# Side-chain chemistry at the interface of a minibinder and a CBS domain protein

A site that mixes nonpolar side chains with charged groups and exposed backbone poses a problem of balance: a binder must cover hydrocarbon without leaving polar atoms stripped of water and short of partners. The target here, a CBS domain-containing protein from Blastopirellula, presents such a surface.

Target sequence, possibly a single domain: MTGFQLHLTTESVTQLHPVAPLKVDESESLAAVLQKMREQKVGAVLVTKASHMTGIFTERDVLQLMAQQADLTEPISQRMKRSVVLARRCENVATAIKKMAAGGHRRLPLVDANGQPVGMITAAGVLHYLVEHFPEAVYNLPPTERSSAEREGA

The starting design is a three-helix minibinder of 66 residues that meets the target with its first and third helices.

Starting sequence: SQEELYEALIALAERFLAKSFDDGSPSSRAVRASIRRFREEVENGKEPSPEALRDFLKGLKLILAR

Predicted starting complex, target first:
């Protein structure tokens, strides 16, 4: 197992710089949620009931509403996605990366032990993590062609 | 699996590039080419070379700098 793989399988998902989620209650109208998304300049919201996550609503869903000329007075619970792939705080970076890739998700909600949303993992956060932890200088010398003794002798 | 992890990284990078960096410039084409080369090595069932991994990570750095 390379140092790259070991690092990804041992580091917590909290190292992915999760962003603060915009949270909305299930009963909020689509109109109110859309206004909040515009004001906060976010592409997704996490939907809650009694502080527990119950769904997600994204900019892709907004496009569908517009195409369908949906009634914006409806509560967001009518249009949110209820089956949500998420990460827990105890999961490692590699698991989060695999979850995002397998589902085609650009965002992965992060929940605590009680199911309460505490963050949002983004593709940008993953890419930043990789760049921060694997600097260009480390990869200038092929590690598989050298032992530690040979590296020191060079 | 290790192959599964590399495939996941490639998928994330490609989605992010398409959204954030793909302006048709020589830089964006070079980054796309480095991702394609990394993908080819992973798909051949071999551990990607240190050079391929380095060029992939350099490409990610350029994407994020925009």
């Amino acid at each position: 197992m390379t140092g790259f793989q070991l690092h990804l399988t041992t580091e917590s998902v909290t190292q992915l710089h999760p962003v603060a989620p915009l949270k909305v209650d299930e009963s909020e109208s689509l109109a109110a949620v859309l206004q909040k998304m515009r004001e906060q300049k976010v592409g997704a919201v996490l939907v809650t009931k009694a502080s527990h996550m119950t769904g997600i609503f994204t900019e892709r869903d907004v496009l569908q509403l517009m195409a369908q000329q949906a009634d914006l007075t409806e509560p967001i619970s009518q249009r949110m996605k209820r089956s949500v792939v998420l990460a827990r705080r105890c999961e490692n970076v590699a698991t989060a990366i695999k979850k995002m890739a397998a589902g085609g998700h650009r965002r992965l909600p992060l929940v605590d032990a009680n199911g309460q949303p505490v963050g949002m993992i983004t593709a940008a956060g993953v890419l930043h993590y990789l760049v921060e932890h694997f600097p260009e200088a480390v990869y200038n010398l092929p590690p598989t062609e050298r032992s530690s003794a040979e590296r020191e002798g060079a | 699996s290790q192959e599964e992890l590399y495939e996941a990284l490639i998928a994330l990078a490609e989605r992010f590039l398409a959204k954030s960096f793909d302006d048709g410039s020589p830089s964006s084409r070079a980054v796309r080419a480095s991702i394609r080369r990394f993908r080819e090595e992973v798909e051949n069932g071999k551990e990607p070379s240190p050079e391929a991994l380095r060029d992939f990570l350099k490409g990610l750095k350029l994407i994020l700098a925009r």

Every structure and every verdict on binding comes from computation, not measurement. Each mutant is made from the best design so far, the incumbent, and is compared with it.

## 1. Q2Y and A8W

With Q2Y and A8W on the binder, predicted binding falls sharply. In the binder's first helix, Gln2 rests against target Gln5, and Ala8 against target Ile97 and Lys98. The mutant cannot be placed reliably. An indole ring may be too large for a space that holds a methyl group, although the tyrosine could also contribute. The starting design remains the incumbent.

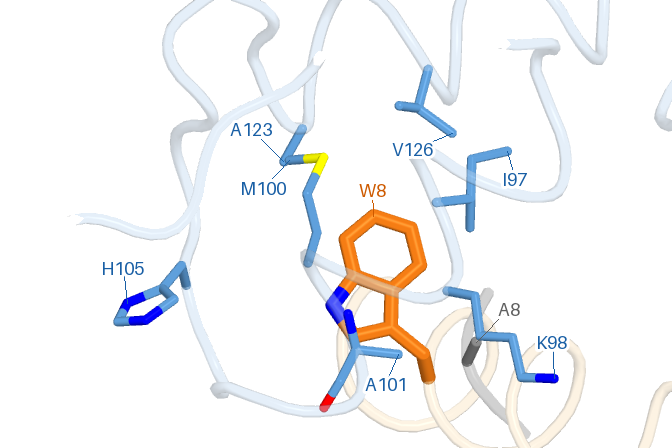
A8W, with the old side chain in gray, the new one in orange and target residues, including Ile97, Lys98 and Ala101, in blue. Throughout, dashed lines are the polar contacts of just the one model drawn; the discussion ignores those that don't recur across predictions.

## 2. S20T

According to the prediction, S20T makes the binder no better or worse at holding the target. Neither serine nor threonine keeps a steady contact from this loop position, so the added methyl group probably has little to act on. Binder Glu47 newly touches target Thr2 without evident benefit, and the swap is not kept.

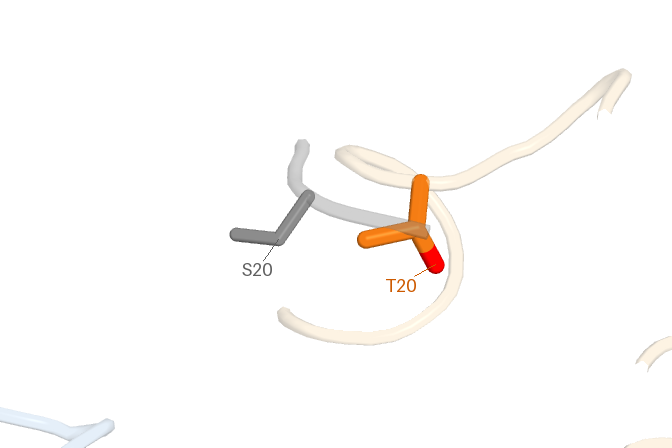
S20T, with no target residue near enough to be drawn.

## 3. Y6D, L53F and L60F

The mutant carrying Y6D, L53F and L60F is expected to bind far more weakly than the incumbent. Binder Tyr6 and Leu53 originally share target Phe4, while binder Leu60 lies against target Leu127 and Leu130. No dependable pose emerges, and the swaps are discarded. Either a carboxylate or bulkier rings could disrupt this nonpolar packing.

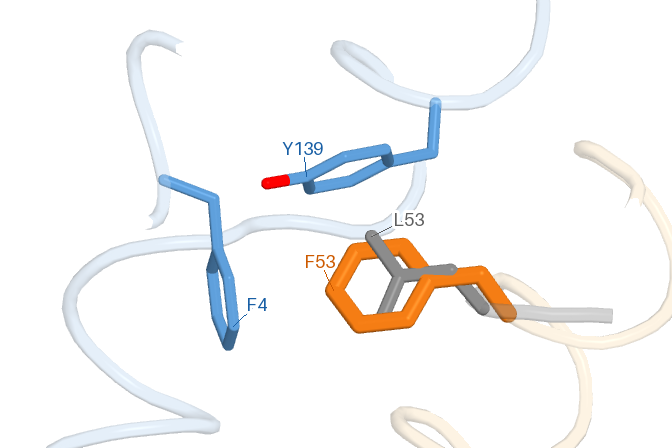
L53F laid onto the earlier pose, beside target Phe4 and Tyr139.

## 4. R15K

R15K probably gives a much better binder, as modelled. Arg15, in the binder's first helix, hydrogen-bonds to the backbone of target Ala101 and touches Gly104. Lysine gives up the bond and packs against both residues.

The pose also shifts. Binder Gln2, Ala8 and Leu12 gain target Leu8, Ala94 and Ala101 respectively, while binder Tyr6 and Leu9 leave target Phe4 and binder Phe16 leaves target Ala124. Since the charge is conserved, the slimmer side chain may simply let the helix seat better. This mutant becomes the incumbent.

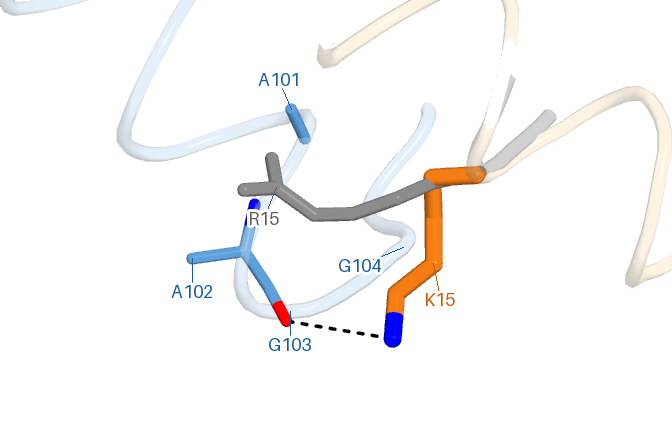
R15K beside target Ala101 to Gly104, with the old binder laid onto the new pose.

## 5. I63Y

I63Y takes computed binding far below that of the incumbent. Ile63, in the binder's third helix, makes a backbone hydrogen bond to target Arg106, whereas tyrosine lies against target Leu127. In the shifted pose, the third helix gains contacts, but the first loses some with target Leu8, Ala94 and Ile97. The ring seems to draw the binder into a poorer arrangement, and the swap is dropped.

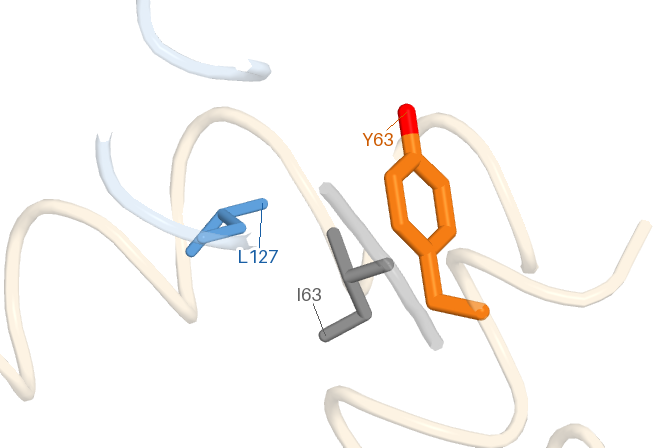
I63Y beside target Leu127, with the old binder laid onto the new pose.

## 6. L5I, Y6S and R54Q

L5I, Y6S and R54Q are predicted to make the binder much worse at holding the target. In the incumbent, Leu5 meets target Leu8 and Tyr129, Tyr6 meets target Phe134, and Arg54 meets target Leu141. The mutant has no trustworthy placement and is set aside. Losing the aromatic contact is a plausible cause, but it cannot be separated from the other changes.

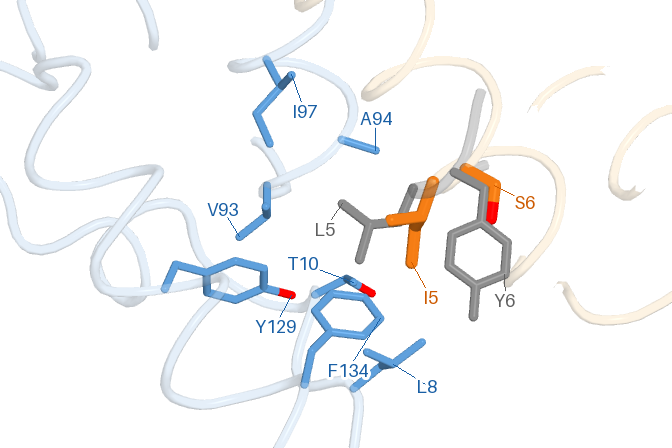
L5I and Y6S laid onto the earlier pose, near target Leu8, Tyr129 and Phe134.

## 7. P50D, L60F and L64M

With P50D, L60F and L64M in its third helix, the binder is modelled as binding more weakly than the incumbent. Binder Phe60 trades target Leu130 for Val126 and Leu127, the very residues that binder Met64 relinquishes. Binder Asp50 settles against target Val138 and Leu141, and binder Glu4 forms a salt bridge with target Lys98. These gains apparently fail to repay the disturbed leucine packing, and the incumbent stays.

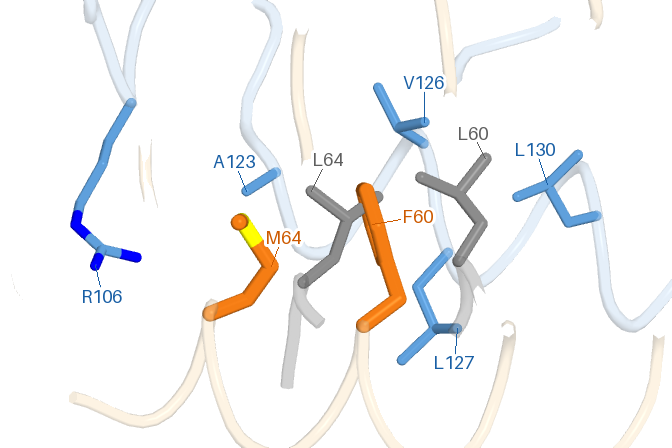
L64M and L60F among target Arg106, Ala123, Val126, Leu127 and Leu130.

## 8. A8V, E51D and L64M

The computed verdict on A8V, E51D and L64M is that they probably give a far worse binder. As the pose shifts, binder Val8 loses target Ala94, binder Met64 loses target Val126, and binder Gln2 leaves target Leu8. Binder position 51 has no lasting contact in either form. Branched valine may fit poorly where alanine sits close to the target helix, though its effect is not isolated. None of the swaps is retained.

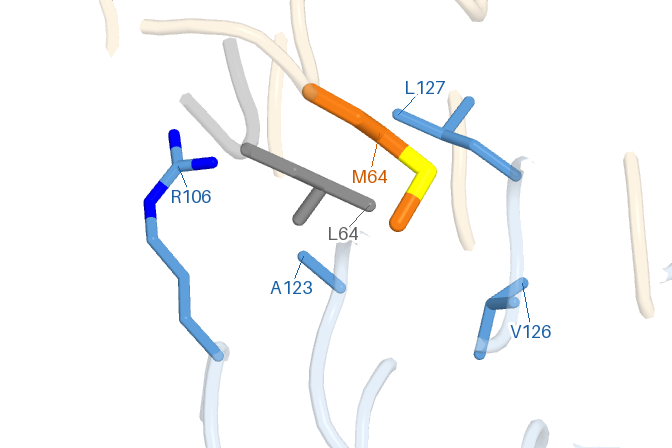
L64M beside target Arg106, Ala123, Val126 and Leu127.

## 9. Q2R and A30S

With Q2R and A30S on the binder, predicted binding rises. Binder residues 2 and 5 both move from target Leu8 to Phe134, a ring against which arginine's long side chain can lie. Ser30, in the binder's second helix, makes no stable contact, just as alanine made none. Q2R is thus the likelier contributor, although an indirect effect of serine remains possible. Both swaps pass into the new incumbent.

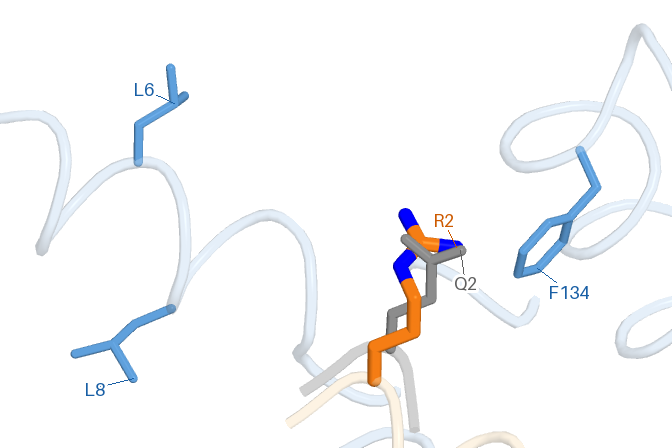
Q2R with target Leu6, Leu8 and Phe134.

## 10. L12Y and F16W

According to the prediction, L12Y and F16W leave the binder much less able to hold the target. Binder Tyr12 keeps target Met100 and Ala101 but loses Ile97, and binder Trp16 keeps target His105 and Arg106 but loses Gly104. The pose shifts, suggesting that these larger side chains, one helical turn apart, do not fit together in the existing arrangement. The incumbent is unchanged.

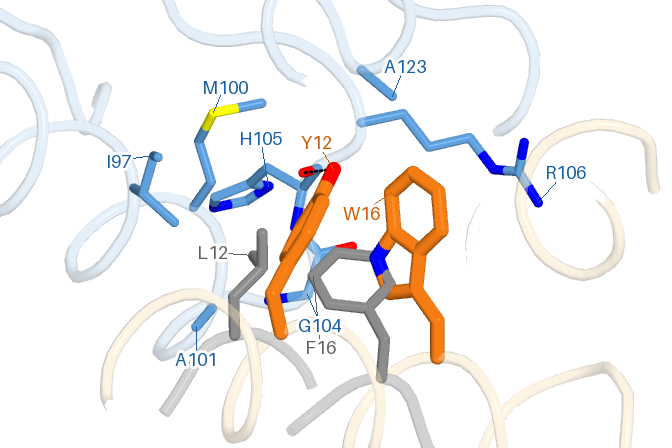
L12Y and F16W near target Ile97, Met100, Ala101, His105 and Arg106.

## 11. K15L, F16W and R54W

The mutant with K15L, F16W and R54W is expected to bind far more weakly than the incumbent. Binder Lys15 and Phe16 normally cover target Ala101 and the loop from Gly104 to Arg106, while binder Arg54 touches target Ala137. Leucine may suit the exposed backbone less well than lysine, or the tryptophans may crowd the interface. Without a credible pose the cause stays open, and the mutant is discarded.

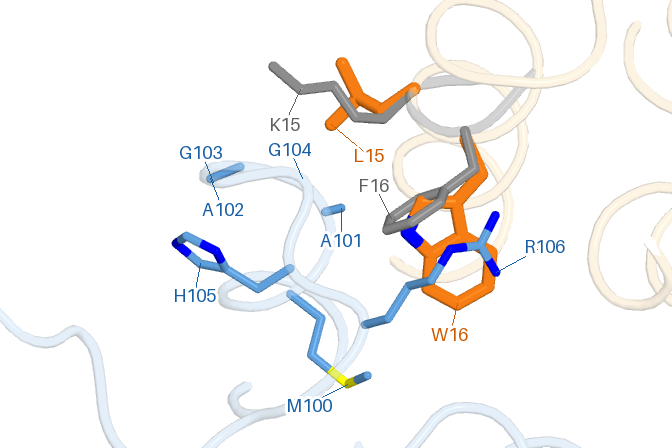
F16W and K15L laid onto the earlier pose, along target Met100 to Arg106.

## 12. Y6F

Y6F is probably a neutral change in predicted binding. Either ring at binder position 6 rests against target Phe134, which suggests that the hydroxyl group is dispensable. Binder Arg2 loses its own contact with that residue at no evident cost. The incumbent keeps its tyrosine.

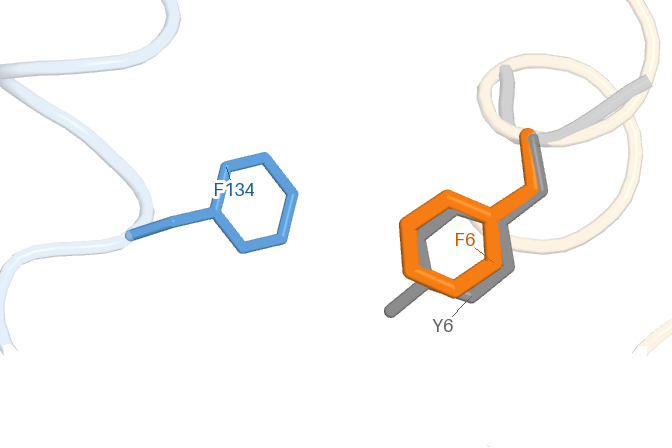
Y6F beside target Phe134, with the old binder laid onto the new pose.

## 13. L53M, I63L and A65L

L53M, I63L and A65L, all in the binder's third helix, raise computed binding above the incumbent's. Binder Met53 preserves the contacts with target Phe134 and Ala137, and binder Leu63 preserves the backbone hydrogen bond to target Arg106. Where binder Ala65 only grazes that arginine, leucine reaches target Leu127, as binder Leu60 now does too.

Better burial of target Leu127 may explain the gain, although no swap is tested alone. The mutant becomes the incumbent even though binder Leu57 leaves target Phe134 and binder Lys19 approaches the like charge of target Arg106.

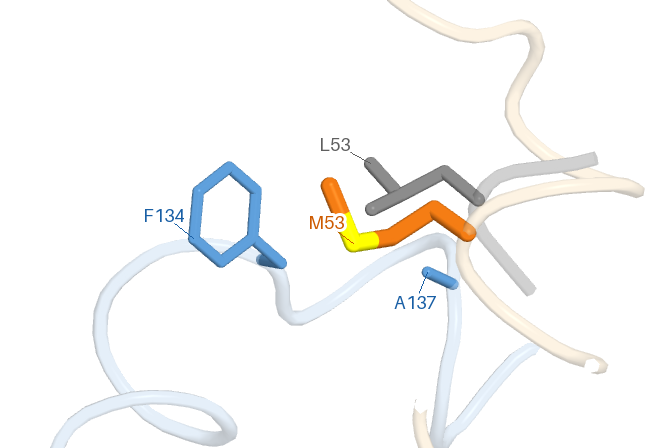
L53M against target Phe134 and Ala137.

## 14. S28A and E40D

S28A and E40D are predicted to leave the binder's hold on the target about the same. Both lie in the binder's second helix and make no persistent target contact before or after, which is consistent with the result. Neither is carried forward.

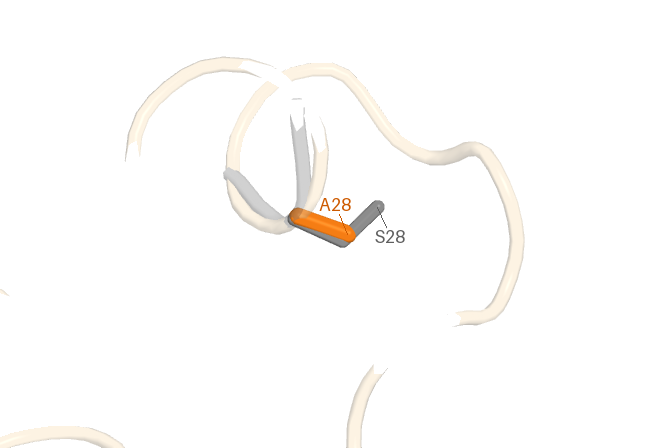
S28A, with no target residue close enough to appear.

## 15. L12M, M53W and L64I

With L12M, M53W and L64I, the binder is modelled as binding about as strongly as the incumbent. Binder Met12 loses target Met100, and binder Trp53 loses target Ala137. Binder Ile64 exchanges target Leu127 for Ala124 and gives up the backbone bond to target Arg106.

Among other changes in the shifted pose, binder Ser20 hydrogen-bonds to that arginine, and binder Phe16 and Leu57 gain target Ala123 and Phe134 respectively. Gains and losses appear to cancel, and the incumbent stands.

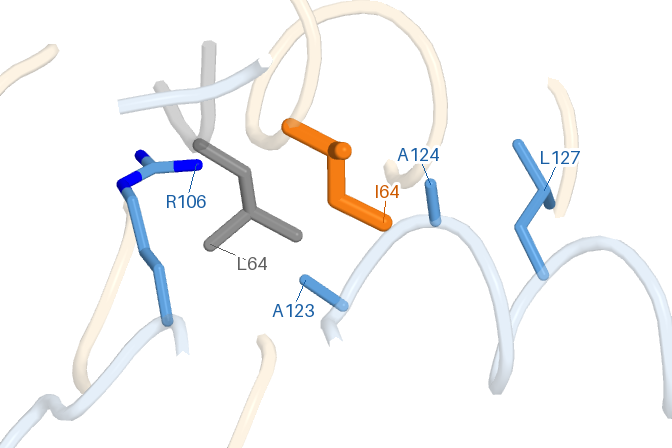
L64I among target Arg106, Ala123, Ala124 and Leu127.

## 16. E4D and L12K

E4D and L12K probably give a far worse binder, by the computed comparison. Binder Glu4 only brushes target Ala94 and Lys98, whereas binder Leu12 nestles among target Ile97, Met100 and Ala101. The cost of burying a charge in that nonpolar patch is the likelier explanation, but no reliable pose is available to support it. Both swaps are dropped.

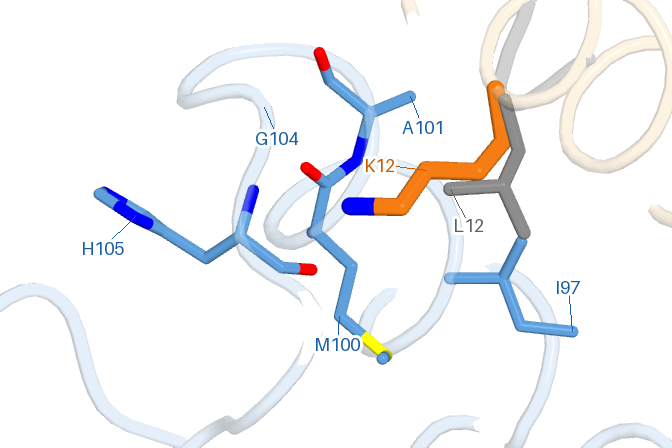
L12K laid onto the earlier pose, near target Ile97, Met100 and Ala101.

## 17. L5M and L64D

With L5M and L64D on the binder, predicted binding drops steeply. Binder Leu5 ordinarily contacts target Tyr129 and Phe134, and binder Leu64 covers target Ala123 and Leu127 alongside its backbone bond to target Arg106. The mutant's placement is uncertain. Aspartate probably cannot replace that nonpolar packing, even with an arginine nearby, though methionine may share the blame. The incumbent is retained.

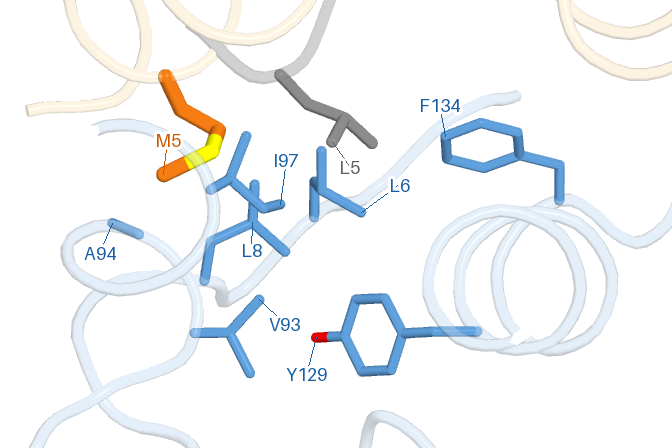
L5M near target Leu8, Ile97, Tyr129 and Phe134.

## 18. L9I, F16H and R66H

According to the prediction, L9I, F16H and R66H make the binder much worse at holding the target. Binder Ile9 keeps target Ile97 and Leu130 and adds Phe4, while binder His16 leaves the target's Gly104 to Arg106 loop for Ala124 and Leu127. The binder's terminal residue loses its faint contact with target Arg106. The shifted pose resembles that of the starting design, so these swaps may undo the earlier reseating. They are not kept.

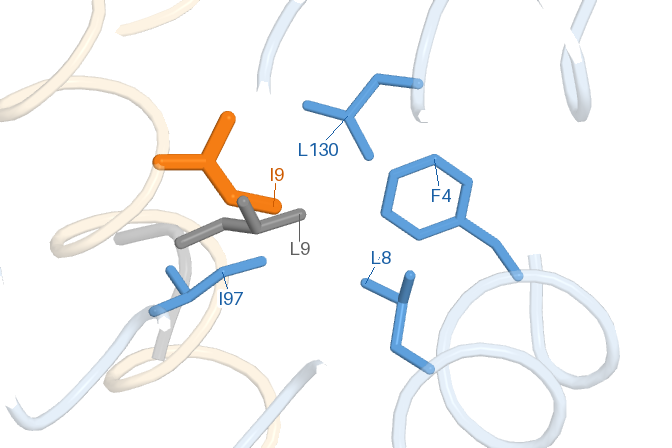
L9I among target Phe4, Leu8, Ile97 and Leu130.

## What the target asks of a binder

The best design overall is mutant 13, which carries Q2R, R15K, A30S, L53M, I63L and A65L. Its interface is modelled with confidence, and its predicted binding is far better than at the start.

Final sequence: SREELYEALIALAEKFLAKSFDDGSPSSRSVRASIRRFREEVENGKEPSPEAMRDFLKGLKLLLLR

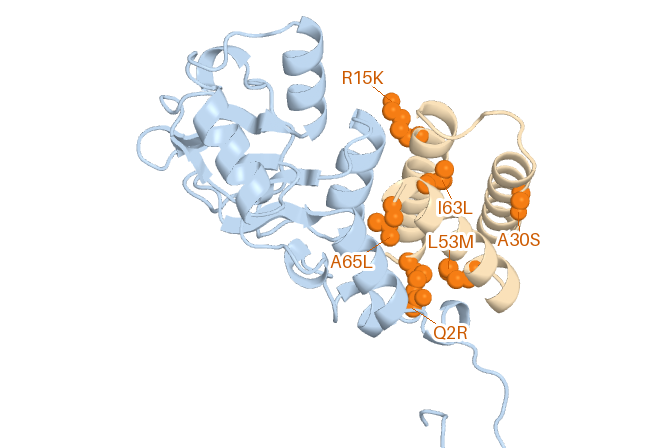
The final complex, with the target in pale blue, the binder in pale orange and side chains that differ from the start as orange spheres.

The predictions favor a closely fitted, largely nonpolar face on the binder's first helix. Small Ala8 and the leucines at binder positions 9 and 12 cover the region around target Ile97. Binder Leu5 and an aromatic residue at position 6, either tyrosine or phenylalanine, meet target Phe134, joined by binder Arg2. Beside the target's Gly104 loop, the favored binder residues are Phe16 and Lys15. The preference for lysine over arginine there is the only gain traced to a single swap.

On the binder's third helix, the predictions favor leucines at positions 60, 64 and 65 around target Leu127, and at 57 against target Leu130, with backbone hydrogen bonds from positions 63 and 64 to target Arg106. Methionine at binder position 53 suits target Phe134 and Ala137. The second helix contributes no steady contact.

The predictions disfavor tyrosine at binder position 63. With less certainty, because the swaps come in groups, they also disfavor charges at binder positions 6, 12 and 64, extra bulk at 8, aromatic rings at 12 and 60, and tryptophan or histidine at 16. Added contacts alone are a poor guide: the favored side chains appear to be those that cover nonpolar surface while leaving both helices well seated.